# Reading a nanobody interface one substitution at a time

The target is an endonuclease/exonuclease/phosphatase domain-containing protein from switchgrass, *Panicum virgatum*, possibly just one domain of it. The binder is a nanobody of 124 residues.

Target sequence: MNRSRNILCWNVRGINSQEKWDSIRNKIDESSCAVVCLQETKREHFDMQYIRKFAPRCLDKYDFVPSSGSSGGLLMLWSSSTFDGLVLEKHQFAITATFTSMHNLEVWKLSTIYGPCIEPSRGQFIDWLKNIQIQPIDNWLILGDFNFYRSS

Starting nanobody sequence: QVQLQESGGGLVQAGGSLKLSCTASGLIDSLVRMGWFRQIARKKREFVASIRASDGITNYLDSVKGRFIISRDDAKNTLYLQMNSLKPEDTAVYYCAAVYRVIRGGIPELEKYWGQGTQVTVSS

Folding the sequences together gives this model.
């Protein structure tokens, strides 16, 4: 396994209770991850003090997309000792970041997805997906819950 | 486009020193990281050293640690590699590489650039 690509991707279904913080901490501690992507956070704001409730200090960089009330929400964490990360774009349904490694200067992209189930957000998400499929796809990893076939 | 040009290679006896330079030119938005790689004939390029632009943190190949020193002059857009206590196994073509944050069509990207290489030969 390549340590520079250890990614935990998990739909946590809320991150607002001690039980969830303990569960997330245990999962992160079990992994050798340098990047953690959490979906369906159901939380509108994060700071590092809050993140420390469930994440180790080596995951020292983050960005997020606020939930819409109790719906959605995305959090991306990474280790600056492993990667230089740059968040390229944020949508209610996605965070896209690019990374380069300390060792080989390899450049790669990661998109973490939580596809919305209702309009108009679903239409916006589908339009976004069409646009990325036109672009060149080199070293681009896309992870998460797309919700393509959930009914209207 | 960013262009990278190495210089400072040459022939040196074992135990000697060389200092490589790599100067960046062209349209430059934001430097993220620069580094040195080397290629022994008929082998893949291997990482030698890197330096992060934001805080100057360095990383080295184990076999060169303590002998090679990477540094950067931001004002001159120049990367250096001071190579001390050179050994015959350090003989290689040395390449400069850099990663920049650039904007293409309104979209930020990270792009990696390579220099053309400079030969270092260490005789016994």

Residues are numbered sequentially along each chain as shown, so the nanobody numbers do not follow an antibody scheme. Structures and outcomes alike are computed: the verdicts reflect predicted interface quality, and no experiment stands behind them.

The modelled site on the target is a patch of strands, including D84–L86, T98–T100 and L105–V107, edged by a loop at M102–N104. It mixes greasy side chains (L86, F99, L105, V107) with acidic ones (D84, E106). In the starting nanobody, R33 in CDR1 and R52 in CDR2 form salt bridges with target D84. S50 in CDR2 hydrogen-bonds to the backbone of target M102. In CDR3, V99 and L110 cover the greasy strands, and K112 lies against target L105.

Each mutant below is built on the reference, meaning the best design so far.

## E111→R / K112→R

Is the E111→R/K112→R mutant a poorer binder of the target than the reference? No, it is predicted to be a better one, and both substitutions are carried forward. They sit side by side at the end of CDR3. Position 111 has no lasting contact with the target before or after. At 112, lysine only lies against target L105, while arginine also reaches E106 and hydrogen-bonds to the backbone of N104. Arginine's positive charge probably suits the acidic E106, though the two changes were not separated here.

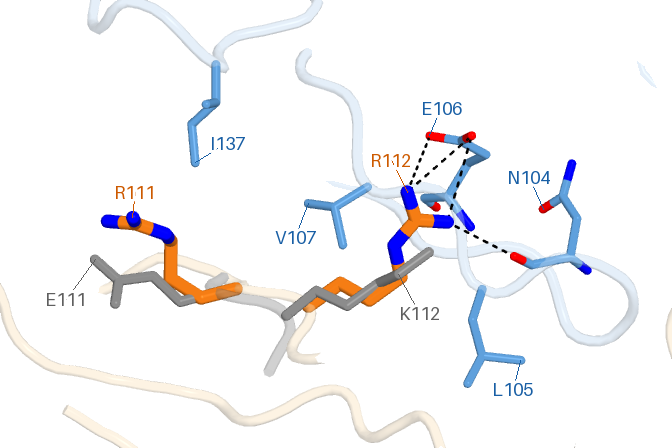
E111→R and K112→R, with the old side chains in gray, the new ones in orange and target residues N104, L105, E106, V107 and I137 in blue. In every panel, a dashed line is a polar contact in that particular model; the text goes by what most predictions agree on, which may be fewer bonds.

## R33→I / R112→P

Does R33→I/R112→P compromise recognition of the target? Yes, predicted recognition is worse, and the reference stands. In CDR1, isoleucine keeps the contacts with target M102 and L105 but cannot form R33's salt bridge with D84. The neighbouring R52 loses its own salt bridge to D84 as well. In CDR3, proline gives up everything R112 held. Losing positive charge beside an acidic residue is a likely part of the cost, but the pair cannot be untangled from this mutant.

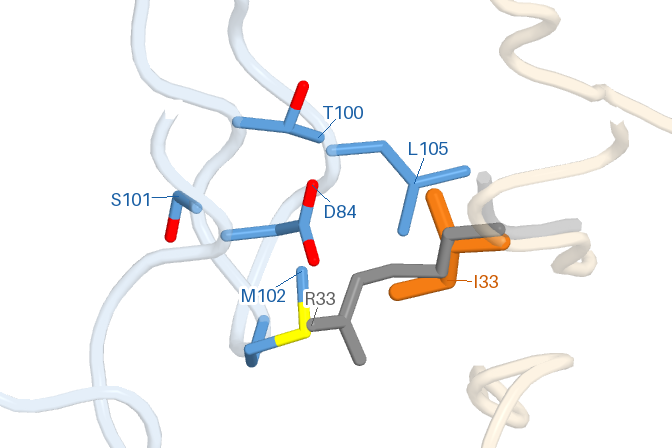
R33→I beside target residues D84, T100, S101, M102 and L105.

## R111→V

Gain, loss or neutral for binding? The R111→V mutant is predicted to be neutral, and the reference keeps R111. Neither the arginine nor the valine has a steady contact with the target. Next door, R112 picks up a hydrogen bond to the backbone of target L105 but no longer lies against E106. A side chain that touches little can presumably change its character at little cost.

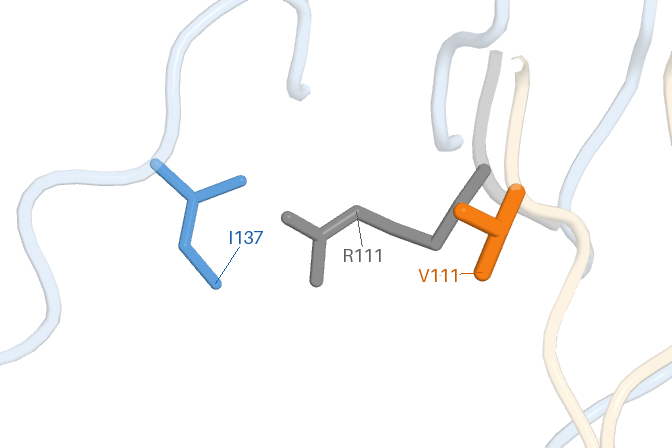
R111→V, with target residue I137 nearby.

## A98→V / R112→K

Does A98→V/R112→K make this nanobody stickier to the target? No, it is predicted to be far less sticky, and neither substitution is kept. A98, at the start of CDR3, only grazes target L105. R112 holds the N104 backbone and lies against L105 and E106. With both changed, the model no longer settles on a pose it trusts, so there are no new contacts to interpret. Lysine was workable at 112 in the starting nanobody, which hints that the bulkier valine matters, but this mutant cannot prove it.

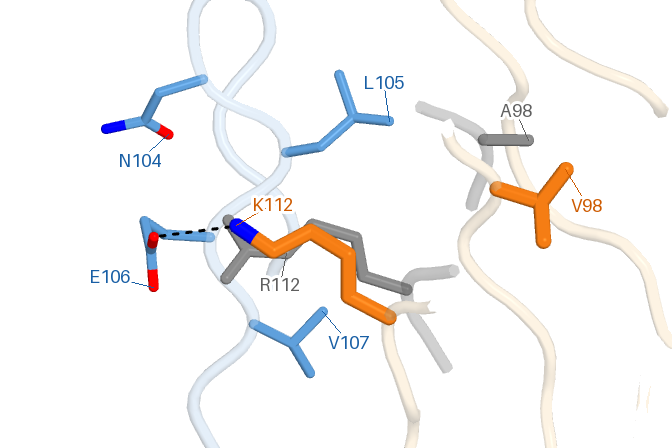
A98→V and R112→K, with target residues N104, L105, E106 and V107.

## S50→Y / I57→M

Does this pair in CDR2 tighten or loosen the modelled complex? It loosens it severely, and the reference is unchanged. S50 is a small side chain that hydrogen-bonds to the backbone of target M102, and I57 makes only light contact with the same methionine. Once both are replaced, the predicted placement becomes unreliable. Tyrosine is much larger than serine and may not fit in the same space, but the double mutant does not show which change does the damage.

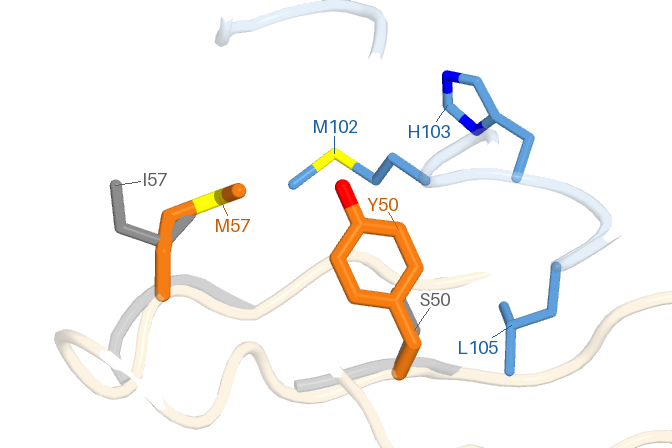
S50→Y and I57→M laid onto the earlier design's pose, with target residues M102, H103 and L105.

## A98→L

Is the A98→L mutant a poorer binder than the reference? Yes, by a wide margin in the prediction, so alanine stays. A98 makes only a slight contact with target L105, and leucine might seem a natural way to add greasy surface there. Instead, the model loses its confident placement of the nanobody. The likeliest reading is that there is no room for a larger side chain at this position.

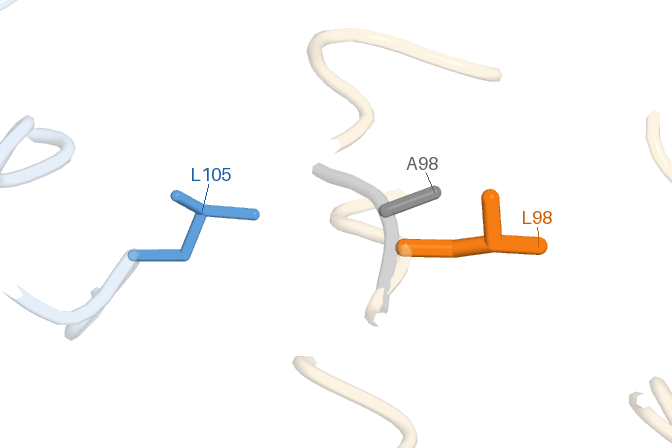
A98→L, with target residue L105.

## L110→K

Does L110→K compromise recognition? Yes, the predicted loss is large, and leucine remains in the reference. L110 sits in CDR3 against target T98, F99, T100 and V107, a largely uncharged surface. Lysine is long enough to reach, but it carries a positive charge that is costly to bury against greasy neighbours. That is probably why the model finds no dependable pose for it.

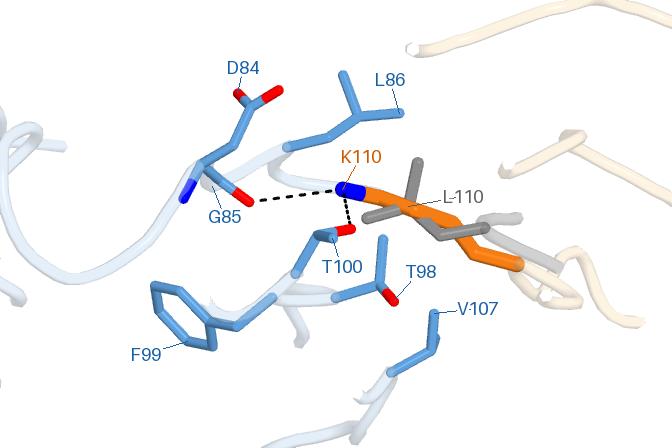
L110→K, with target residues D84, G85, L86, T98, F99, T100 and V107.

## V99→T

How should V99→T be labelled: gain, loss or neutral? It is a loss, and a large one by prediction, so the reference keeps V99. This CDR3 valine lies against target T100, L105 and V107. Threonine has nearly the same size and shape but swaps a methyl group for a hydroxyl. No trustworthy pose comes back. Since size barely changes, the added polarity facing L105 and V107 is the plausible culprit.

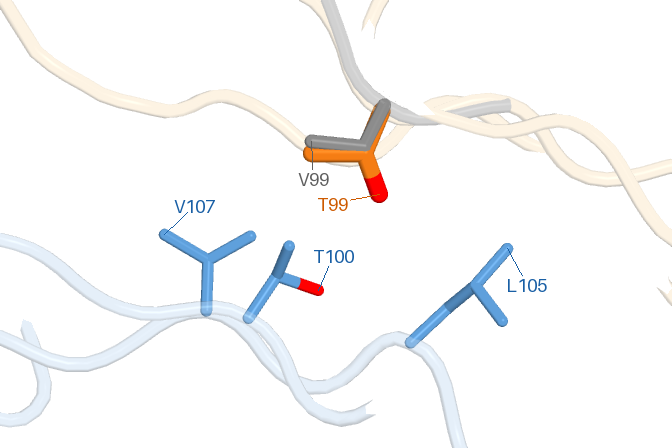
V99→T laid onto the earlier design's pose, with target residues T100, L105 and V107.

## L110→W

Does L110→W make the nanobody stickier to the target? Yes, it is predicted to bind better, and W110 joins the reference. The tryptophan keeps all of leucine's contacts with T98, F99, T100 and V107 and extends to target D84, G85 and L86. There is a price: N59 loses its hydrogen bond to target H103, and R101 moves off L86. The broad aromatic surface, well suited to greasy neighbours, seems to outweigh those losses.

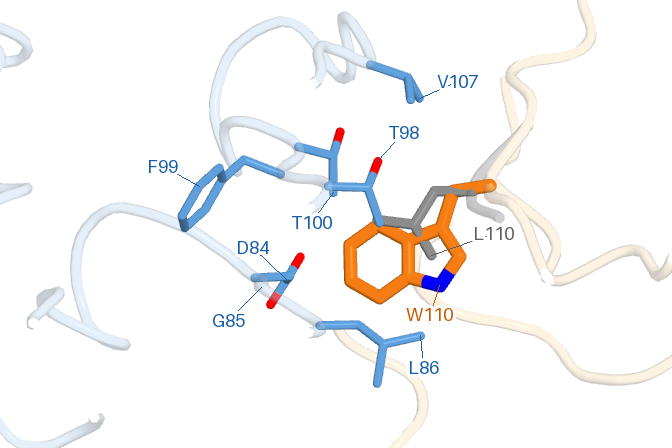
L110→W, with target residues D84, G85, L86, T98, F99, T100 and V107.

## R112→P

Does R112→P tighten or loosen the complex, now that it is tried alone? It loosens the modelled complex badly, and R112 is retained. The arginine's hydrogen bond to the N104 backbone disappears, along with its contacts with target L105 and E106. Proline merely rests against V107. It is short and uncharged, so it cannot replace what arginine offers here.

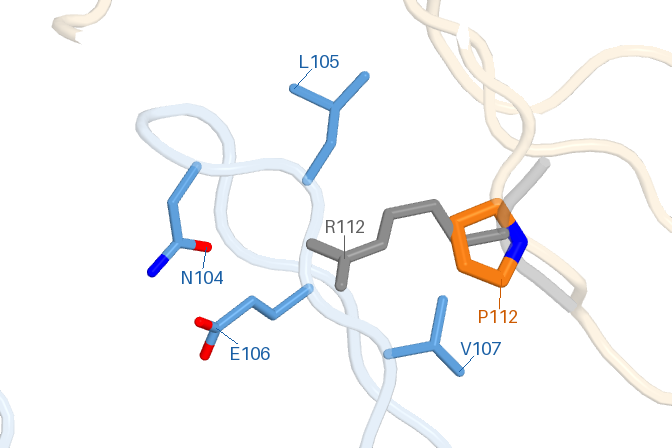
R112→P, with target residues N104, L105, E106 and V107.

## R112→N

Is the R112→N mutant a poorer binder than the reference? Yes, much poorer by prediction, and it is set aside. Asparagine is polar and can form hydrogen bonds in principle, yet in the model it makes none with the target and only touches V107. It is shorter than arginine and has no charge to offer E106, so polarity alone appears not to be enough.

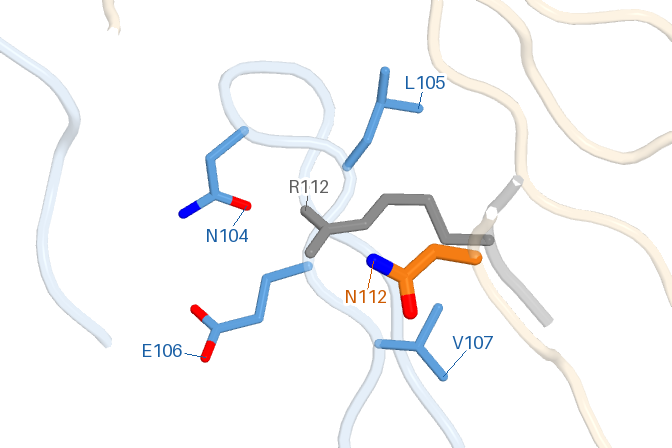
R112→N, with target residues N104, L105, E106 and V107.

## G56→D

Does G56→D in CDR2 compromise recognition? No, predicted recognition is about the same, and the reference keeps its glycine. Neither residue has a lasting contact with the target. The new negative charge probably sits too far from the interface to matter.

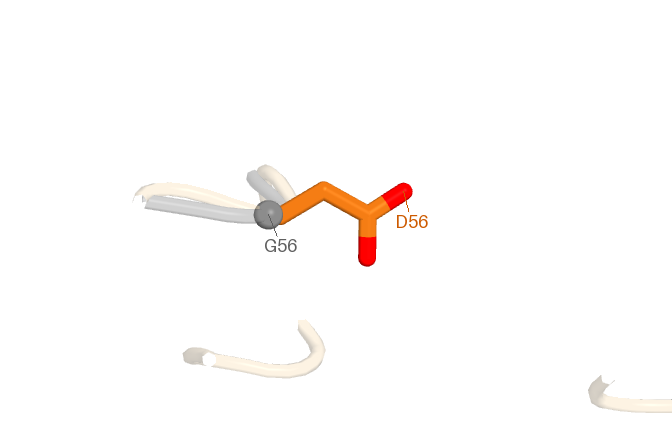
G56→D, with no target residue close enough to be drawn.

## V32→I

Gain, loss or neutral? V32→I is predicted to be neutral, and valine stays in the reference. This CDR1 side chain lies against target D84, and so does its replacement. Isoleucine is only slightly larger and equally nonpolar, so an unchanged result is unsurprising.

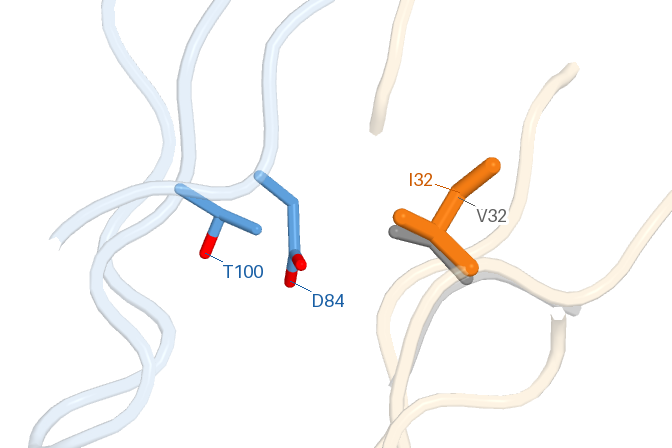
V32→I, with target residues D84 and T100.

## R33→W / M34→F

Does R33→W/M34→F make the nanobody stickier? No, the prediction is far worse, and CDR1 stays as it was. R33 forms the salt bridge with target D84 and also covers M102 and L105, while M34 has only a faint contact with L105. With two bulky aromatics in their place, the model has no reliable pose. Tryptophan cannot supply arginine's charge, which may account for part of the loss, but M34→F could contribute too.

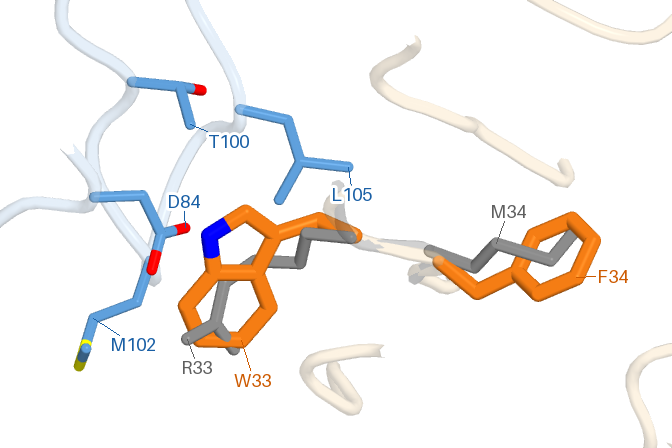
R33→W and M34→F laid onto the earlier design's pose, with target residues D84, T100, M102 and L105.

## R112→I

Does R112→I tighten or loosen the complex? It loosens it greatly in the model, and arginine is kept. Isoleucine could in principle suit target L105, but it has neither the charge to face E106 nor a polar group to hydrogen-bond to the N104 backbone. The prediction no longer yields a dependable pose.

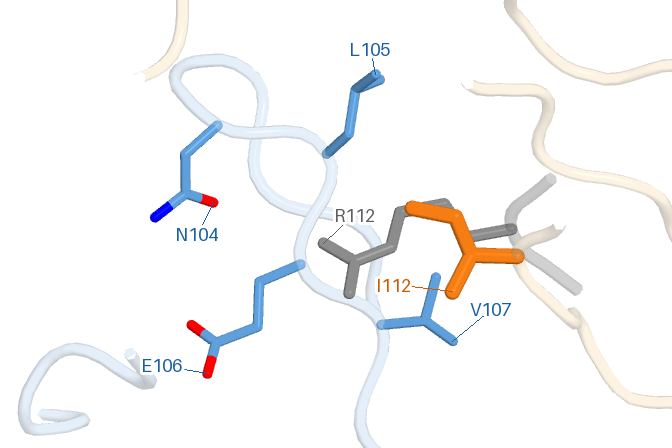
R112→I, with target residues N104, L105, E106 and V107.

## R101→T

Is the R101→T mutant a poorer binder than the reference? No, it is predicted to be better, and T101 is carried forward. The contacts do not explain why. Since W110 arrived, R101 has had no steady contact with the target, and threonine has none either.

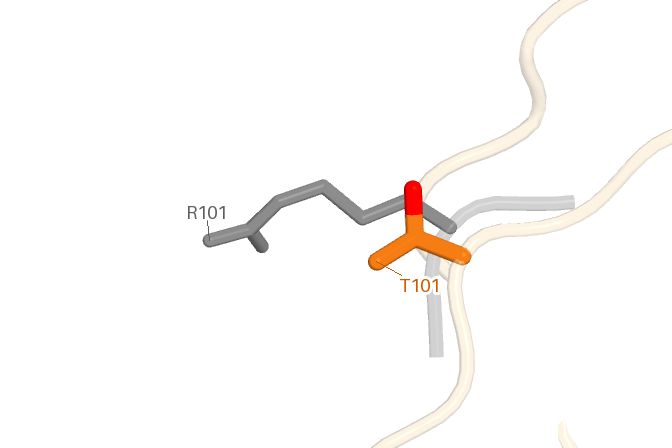
R101→T, with no target residue close enough to be drawn.

## S50→Y

Does S50→Y on its own compromise recognition? Yes, the predicted loss is again large, and serine stays. This time I57 is untouched, so the tyrosine alone is enough to cost the model its confident pose. Serine's hydrogen bond to the M102 backbone can no longer be counted on, and the much larger ring is probably hard to accommodate.

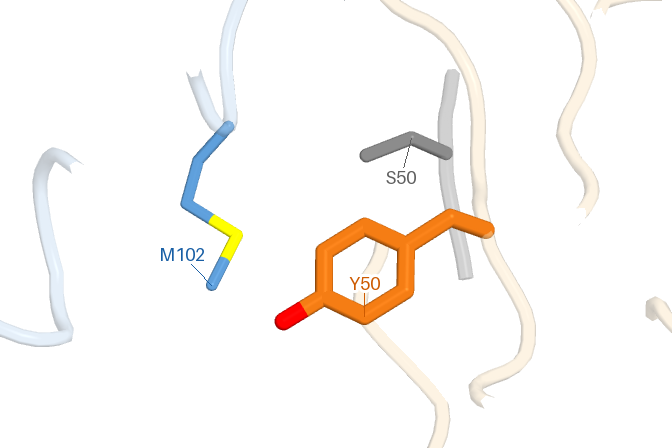
S50→Y, with target residue M102.

## The best design

The overall best is the R101→T mutant, which carries four changes from the start: R101→T, L110→W, E111→R and K112→R. It is predicted to be far better than the starting nanobody, though confidence in its modelled interface is only moderate.

Final nanobody sequence: QVQLQESGGGLVQAGGSLKLSCTASGLIDSLVRMGWFRQIARKKREFVASIRASDGITNYLDSVKGRFIISRDDAKNTLYLQMNSLKPEDTAVYYCAAVYTVIRGGIPEWRRYWGQGTQVTVSS

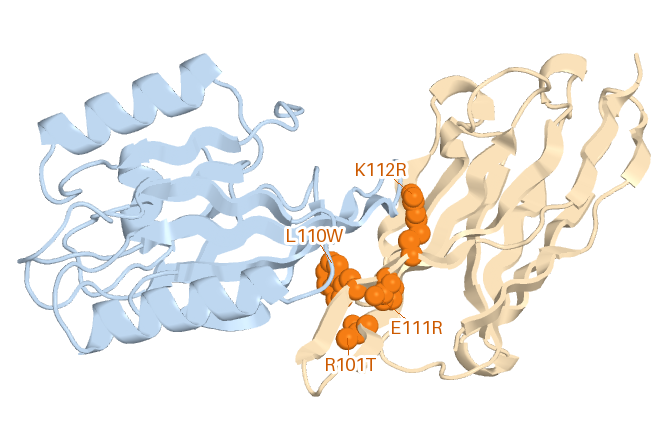
The whole final complex, with the target in pale blue, the nanobody in pale orange and the side chains that differ from the start as orange spheres.

## What this target wants from a binder

The predictions favor a CDR3 that is greasy in the middle and positively charged at its end. Position 110 wants a large nonpolar side chain against target L86, F99 and V107: tryptophan beats leucine, and lysine fails. Position 99 wants to stay fully nonpolar, since even threonine is too much of a change. Position 112 wants arginine, which combines charge near E106 with a hydrogen bond to the N104 backbone; proline, asparagine and isoleucine each fail there alone. Lysine served in the starting design, but has been tried since only alongside A98→V.

Small side chains matter too. Position 50 favors serine over tyrosine, and position 98 favors alanine over leucine. In CDR1, keeping R33 opposite target D84 looks wise, though both of its replacements came with a second substitution.

Positions 32, 56 and 111 tolerated the single changes tried. The gain at 101 is a reminder that a residue without clear contacts can still shift a prediction. What to avoid is charge or added polarity against the greasy strands, bulk at tight positions, and loss of the arginines that face the target's acidic residues.